Tuning a minibinder against ferrous iron transport protein A

The starting design is a 65-residue minibinder that sits against ferrous iron transport protein A from Coriobacteriales, using a helix, a strand and a loop.

Target sequence: MRPNSMSSHSAANLPLMMVSEGDAVVVSRICGSKELRQHMAAMGFVEGAEVRVVSHVNGDCIVKVKGATFALNRQMTSHILVN

Starting binder: MKVTEKERKFRKKLFKNEKSLALLVKKEVEKKGEDYEFRFIPNPKSFFVIPSKTFLKLIKEILAQ

Predicted starting complex, target first:
């Protein structure tokens, strides 16, 4: 039986706030209000977008998406699901 | 990007209301230097692009109050 060290990555819908700094993940979906979903999608947080977590403290993240650097509070990172 | 005094005051208010996120950004800017822009997204309705150097000036003003 193979080691299950990658099970959290293969389980879709992990909130971005749960991702360790230094990791790269892929957006699976944005949850929450229509306003929040449209806001994040307009900035490039869409299904399939690669997100690299630069820094993470208590759910607040600095991330990179396509070379752009974003500062997201935990309210926002809790609604961005990744795999 | 060109900013008005009204927008400058709005940004400072956002940084004060999101102090933990602003301090995380300050730490990262100090580590990487002042040569890039970042996008500050403190809530579902707010978004702005700010040069790291301008951000540091605004944070310094807030801390001096």
């Amino acid at each position: 039986m193979r080691p299950n060290s990658m099970s959290s990555h293969s389980a879709a819908n992990l909130p971005l706030m749960m991702v360790s700094e230094g990791d790269a993940v892929v957006v699976s979906r944005i949850c929450g209000s229509k306003e929040l979903r449209q806001h994040m999608a307009a900035m490039g947080f869409v299904e399939g977008a690669e997100v690299r977590v630069v820094s993470h403290v208590n759910g607040d993240c600095i991330v990179k998406v396509k070379g752009a650097t974003f500062a997201l509070n935990r309210q926002m990172t809790s609604h961005i699901l990744v795999n | 990007m060109k900013v008005t005094e009204k927008e400058r005051k709005f940004r400072k208010k956002l940084f004060k209301n999101e102090k933990s996120l602003a301090l995380l950004v300050k730490k990262e800017v100090e580590k990487k230097g002042e040569d890039y822009e970042f996008r500050f997204i403190p809530n579902p309705k707010s978004f702005f692009v700010i040069p790291s150097k301008t951000f540091l000036k605004l944070i310094k003003e807030i801390l001096a109050q």

The binder's second helix lays Leu21, Leu24, Val25 and Glu28 across the target's strands. Its Arg39 and Ile41 pair backbone to backbone with target Thr69 and Ala71, and the following loop reaches the target helix carrying Glu35, Leu36, His39 and Met43.

Every structure and outcome here reflects a computed picture of the interface, with nothing measured at the bench. Each step mutates the reference, meaning the best binder so far, and only a variant that beats it is carried forward.

1. Q: Binder Phe38 rests on target Thr69, while Pro44 touches target Leu36 and Met76 and bonds to His39 through its backbone. What does Phe38→Gln/Pro44→Ile do?

A: Predicted affinity is far lower, and the binder cannot be placed reliably. Losing either a hydrophobic strand residue or proline's rigidity could be responsible.

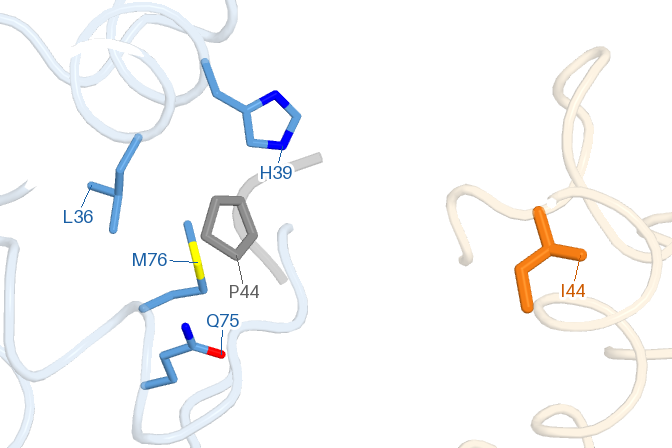
Pro44→Ile laid onto the reference pose, with the old side chain gray, the new one orange and target Leu36, His39, Gln75 and Met76 blue. Dashes in these pictures mark polar contacts in a single prediction; the discussion ignores those that don't recur across predictions.

2. Q: Binder Ile41 nestles among target Met43, Phe70, Leu72 and Met76. How does Ile41→Phe fare?

A: It comes out behind in the prediction. The ring keeps those partners and adds target His39 and Met40, so shape may matter more here than extra contact.

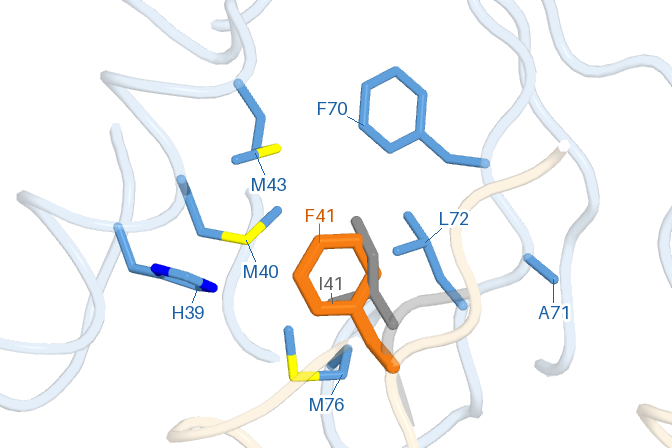
Ile41→Phe among target His39, Met40, Met43, Phe70, Leu72 and Met76.

3. Q: In the binder's loop, Phe47 leans on target Met43. What follows from Phe47→Thr?

A: Predicted affinity is higher, and Thr47 joins the reference. It still touches target Met43 and adds a hydrogen bond to His39, suggesting that a small polar side chain suits this mixed surface.

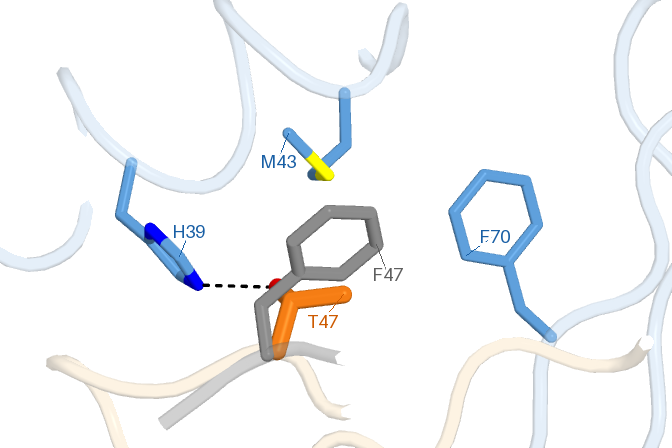
Phe47→Thr beside target His39, Met43 and Phe70.

4. Q: On the binder's helix, Glu28 touches target Val54 and Ile62 and hydrogen-bonds to Ser55. What about Glu28→Leu?

A: The variant falls far behind in the prediction. Leucine preserves the packing but cannot bond to target Ser55. That loss may contribute, as may leucine's different shape.

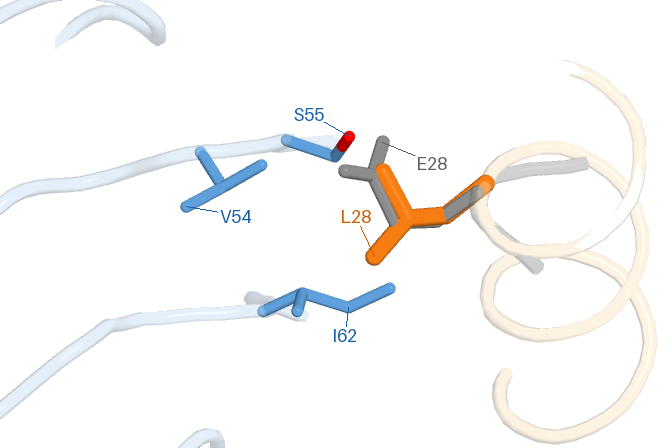
Glu28→Leu beside target Val54, Ser55 and Ile62.

5. Q: Binder Leu24 lies against target Ser55, Val57, Asp60, Cys61 and Ile62. Where does Leu24→Trp lead?

A: To much lower predicted affinity, with no dependable binding arrangement. The double ring is probably too bulky to fit between helix and sheet.

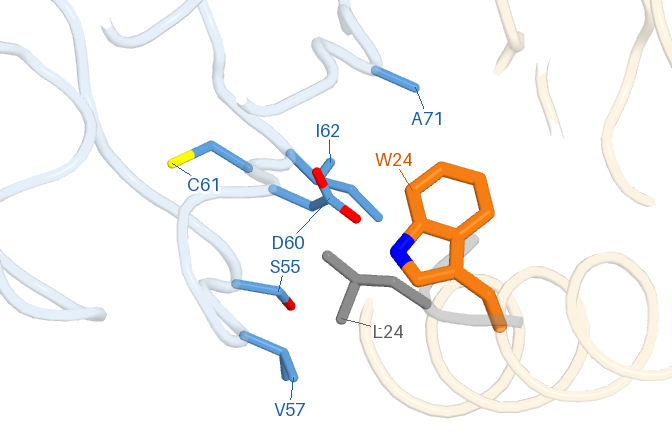
Leu24→Trp laid onto the reference pose, near target Ser55, Val57, Asp60 and Ile62.

6. Q: With Thr47 in place, binder Ile41 touches target Met40, Phe70, Leu72 and Met76. How does Ile41→Phe do in this setting?

A: The prediction puts it far behind. The ring gains target His39 and Met43 but gives up Phe70 and Met76, which suggests it cannot settle where isoleucine does.

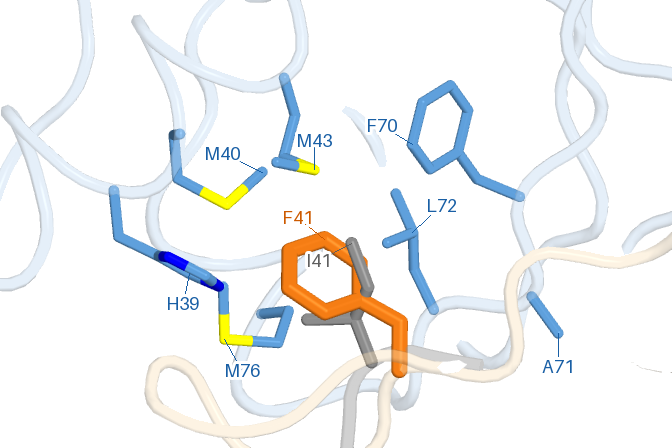
Ile41→Phe with target His39, Met40, Met43, Phe70, Leu72 and Met76.

7. Q: Binder Phe38 contacts target Thr69, and the backbone of binder Pro42 bonds to target Asn73. What comes of Phe38→Ile/Pro42→Leu?

A: The pair comes out ahead in the prediction, and both are kept. Leu42 retains the bond and adds side-chain contact with target Asn73, while Ile38 only grazes target Thr69 and Ala71. The new packing or isoleucine's liking for strands may help, but their effects cannot be separated.

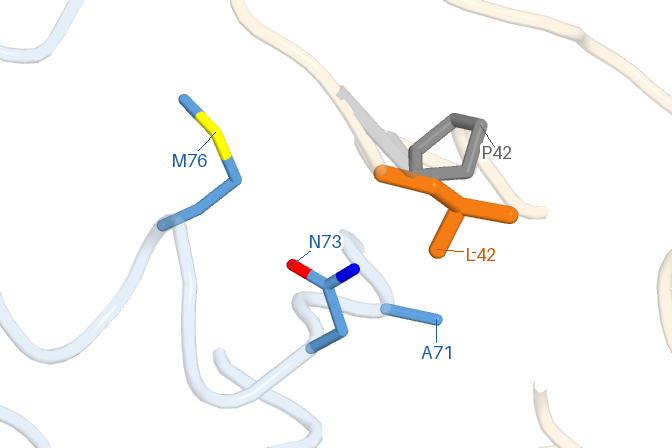
Pro42→Leu beside target Ala71, Asn73 and Met76.

8. Q: Along the binder's strand, Glu37 brushes target Thr69, and Arg39 lies on target Ala68 and Phe70. What does Glu37→Ser/Arg39→Val do?

A: Predicted affinity is lower. Strand pairing survives, but Val39 misses target Ala68, and binder Ser46 loses its bond to target His39. Neither mutation can be blamed individually.

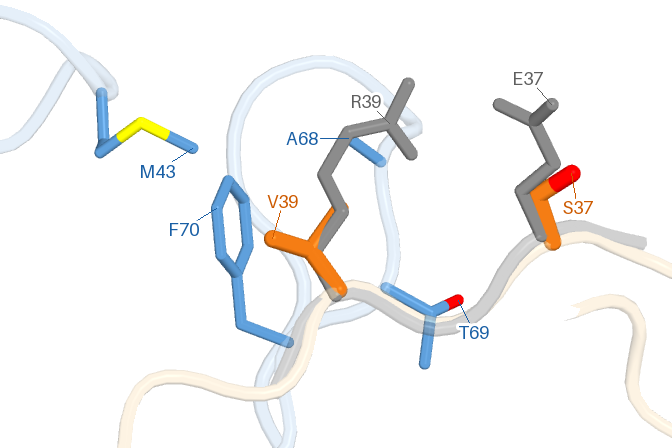
Glu37→Ser/Arg39→Val with target Met43, Ala68, Thr69 and Phe70.

9. Q: Binder Ile38 makes only glancing contact with target Thr69 and Ala71. How does Ile38→Thr compare?

A: It finishes far behind in the prediction. Threonine makes the same faint contacts, so these do not explain the drop. A hydrophobic residue here may support the binder's own fold.

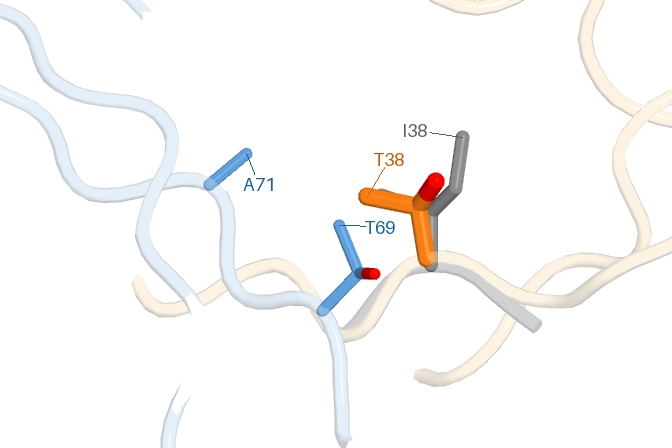
Ile38→Thr near target Thr69 and Ala71.

10. Q: And Ile38→Arg, replacing the same isoleucine beside target Thr69 and Ala71?

A: Predicted affinity is again far lower. Arginine skims only target Thr69, while binder Glu28 and Arg39 lose target Val54 and Ala68, respectively. A charge here may unsettle how strand and helix are held.

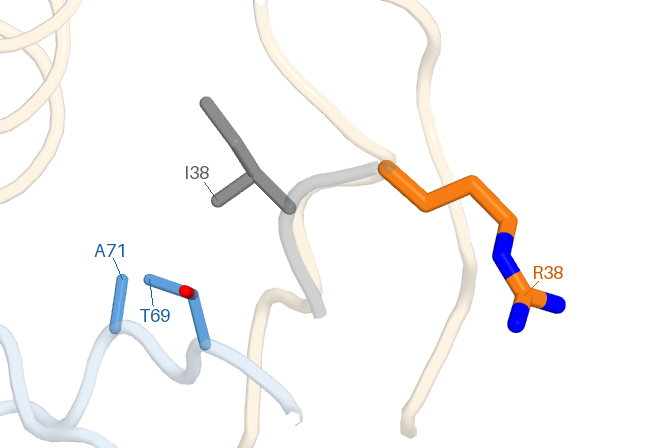
Ile38→Arg near target Thr69 and Ala71.

11. Q: Binder Leu24 now meets target Ser55, His56, Val57 and Ile62, and binder Pro44 meets target Leu36. What happens with Leu24→Phe/Pro44→Gln?

A: The prediction is about level, so the reference stands. Phe24 adds target Asp60 and Cys61, and Gln44 hydrogen-bonds to target Ser33 and Glu35, while binder Leu21 loses target Ala71. The mutations may each be neutral or may cancel.

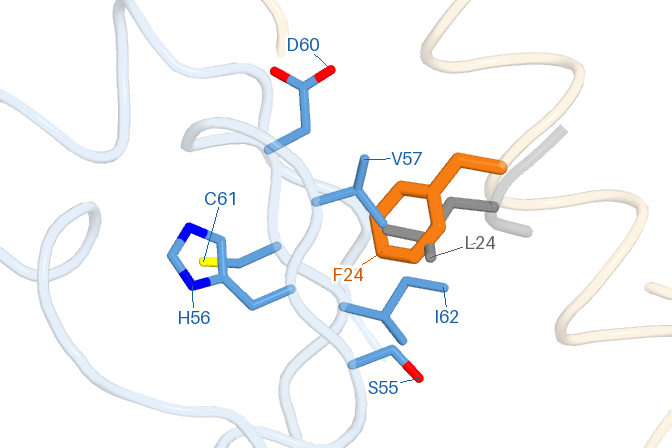
Leu24→Phe against target Ser55, His56, Val57, Asp60, Cys61 and Ile62.

12. Q: Arg11, in the binder's first helix, has no lasting contact with the target. What is the effect of Arg11→Val?

A: Predicted affinity is higher, and Val11 is carried forward. It makes no lasting contact either. Binder Leu21 regains target Leu72, and binder Glu28 loses its bond to target Ser55. These shifts offer no clear explanation, and the effect may run through the binder's fold.

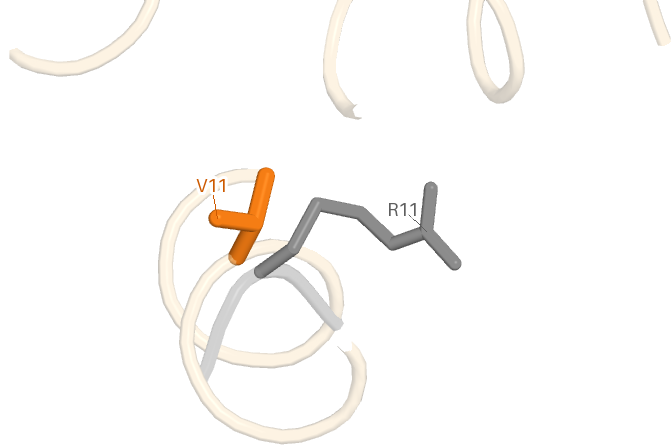
Arg11→Val, with no target residue close enough to draw.

13. Q: Leu21, on the binder's second helix, sits among target Asp60, Ala71, Leu72 and Asn73. How does Leu21→Tyr fare?

A: It lands far behind in the prediction, and its position on the target becomes uncertain. The site probably lacks room for a long, rigid ring with a polar tip.

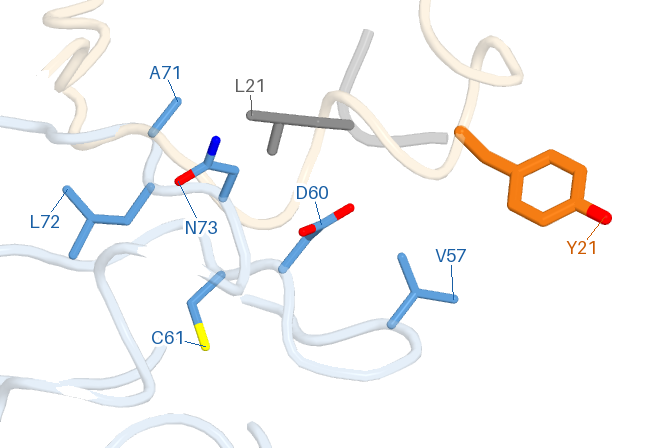
Leu21→Tyr laid onto the reference pose, near target Asp60, Ala71, Leu72 and Asn73.

14. Q: Binder Leu24 still covers target Ser55, His56, Val57 and Ile62. What about Leu24→Tyr?

A: Predicted affinity is lower. Tyrosine hydrogen-bonds to target Ser55, His56 and Ile62, but binder Glu18 and Leu21 lose packing against target Asn73 and Leu72, respectively. The new bonds may not repay the cost of burying a hydroxyl and disturbing neighbors.

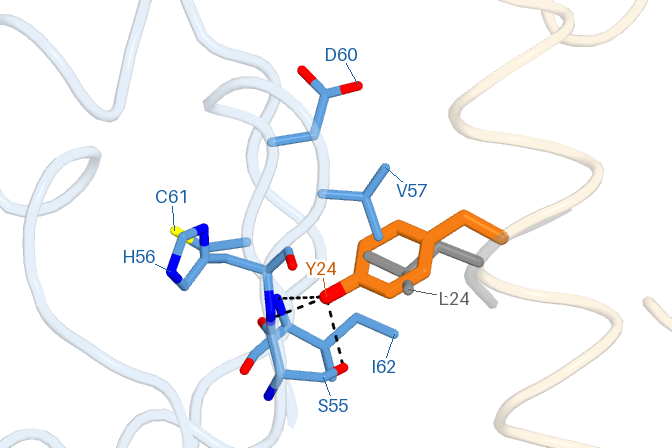
Leu24→Tyr against target Ser55, His56, Val57 and Ile62.

15. Q: Binder Arg39 stretches over target Ala68 and Phe70. What does Arg39→Ser do?

A: Predicted affinity is essentially unchanged. Serine loses target Ala68 but keeps Phe70 and the strand pairing, so the backbone seems to matter most. Losing Ala68 is therefore unlikely to explain step 8 alone.

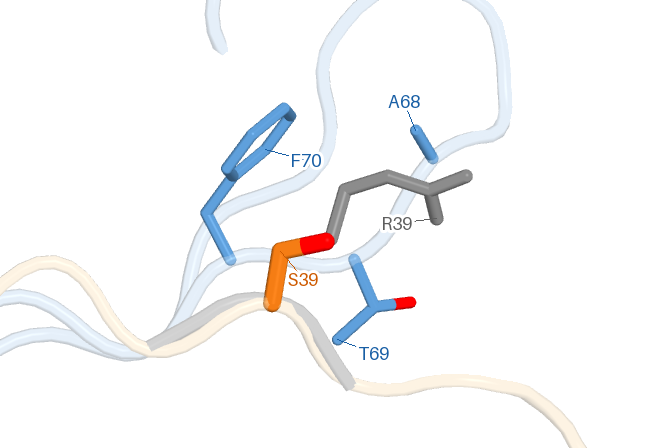
Arg39→Ser beside target Ala68, Thr69 and Phe70.

16. Q: Binder Ile38 lightly brushes target Thr69 and Ala71. Where does Ile38→Leu land?

A: About even with the reference in the prediction. Leucine just reaches target Thr69. Set beside threonine and arginine, it suggests that hydrophobic character counts for more here than exact shape.

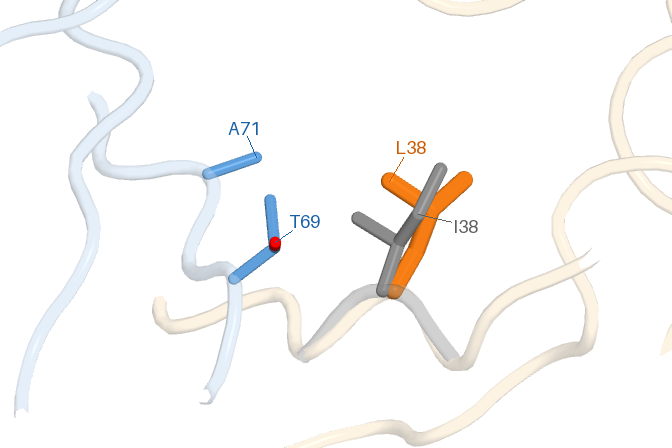
Ile38→Leu near target Thr69 and Ala71.

17. Q: In the binder's loop, Ser46 bonds through its backbone to target His39. What follows from Ser46→Asn?

A: Predicted affinity holds roughly steady. Asparagine keeps the bond, presumably because either side chain allows the same backbone position.

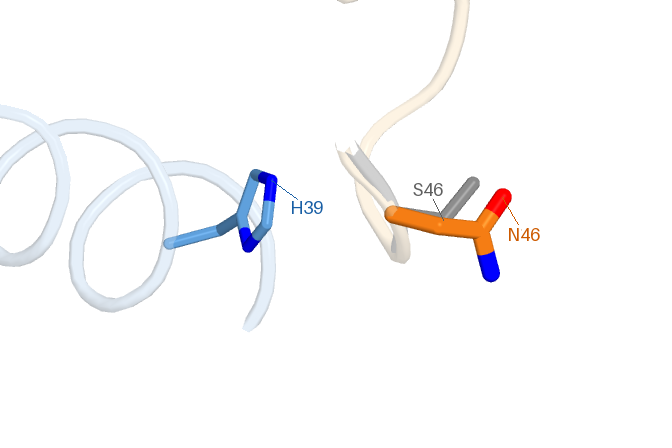
Ser46→Asn beside target His39.

18. Q: Binder Glu28 now rests on target Val54 and Ile62 without bonding to Ser55. How does Glu28→Val compare?

A: The two are about tied in the prediction, and valine keeps both contacts. Unlike leucine in step 4, it removes no hydrogen bond, although its smaller size could also explain the difference.

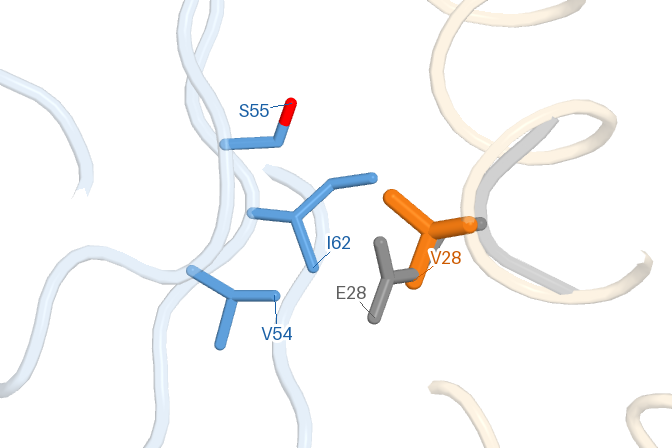
Glu28→Val beside target Val54, Ser55 and Ile62.

The best design overall is the reference from step 12, carrying Arg11→Val/Phe38→Ile/Pro42→Leu/Phe47→Thr. Its interface is modelled with confidence, and its predicted affinity is far higher than the starting design's.

Final binder: MKVTEKERKFVKKLFKNEKSLALLVKKEVEKKGEDYEIRFILNPKSTFVIPSKTFLKLIKEILAQ

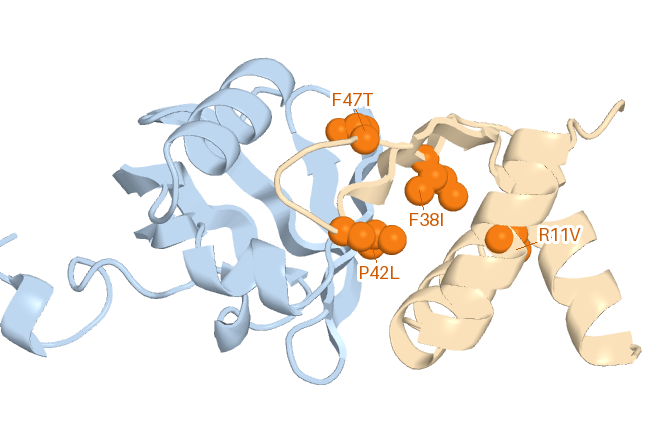
The final complex, with the target pale blue, the binder pale orange and side chains that differ from the start as orange spheres.

For this target, the predictions favor a binder with medium-sized aliphatic anchors: Leu21 and Leu24 on the target's sheet, and Ile41 among target Met40, Met43, Phe70, Leu72 and Met76. Binder positions 39 and 41 supply backbone pairing with target Thr69 and Ala71, and either arginine or serine serves at 39. Position 47 does better with threonine, which can bond to target His39, than with phenylalanine. The predictions also favor binder Val11, isoleucine or leucine at 38, and Leu42, though that mutation is tested only alongside the change at 38.

They argue against polar or charged residues at binder position 38, leucine at 28, tyrosine at 21, phenylalanine at 41, and tryptophan or tyrosine at 24. At the anchors, a side chain that fits appears to be worth more than one that touches more of the target.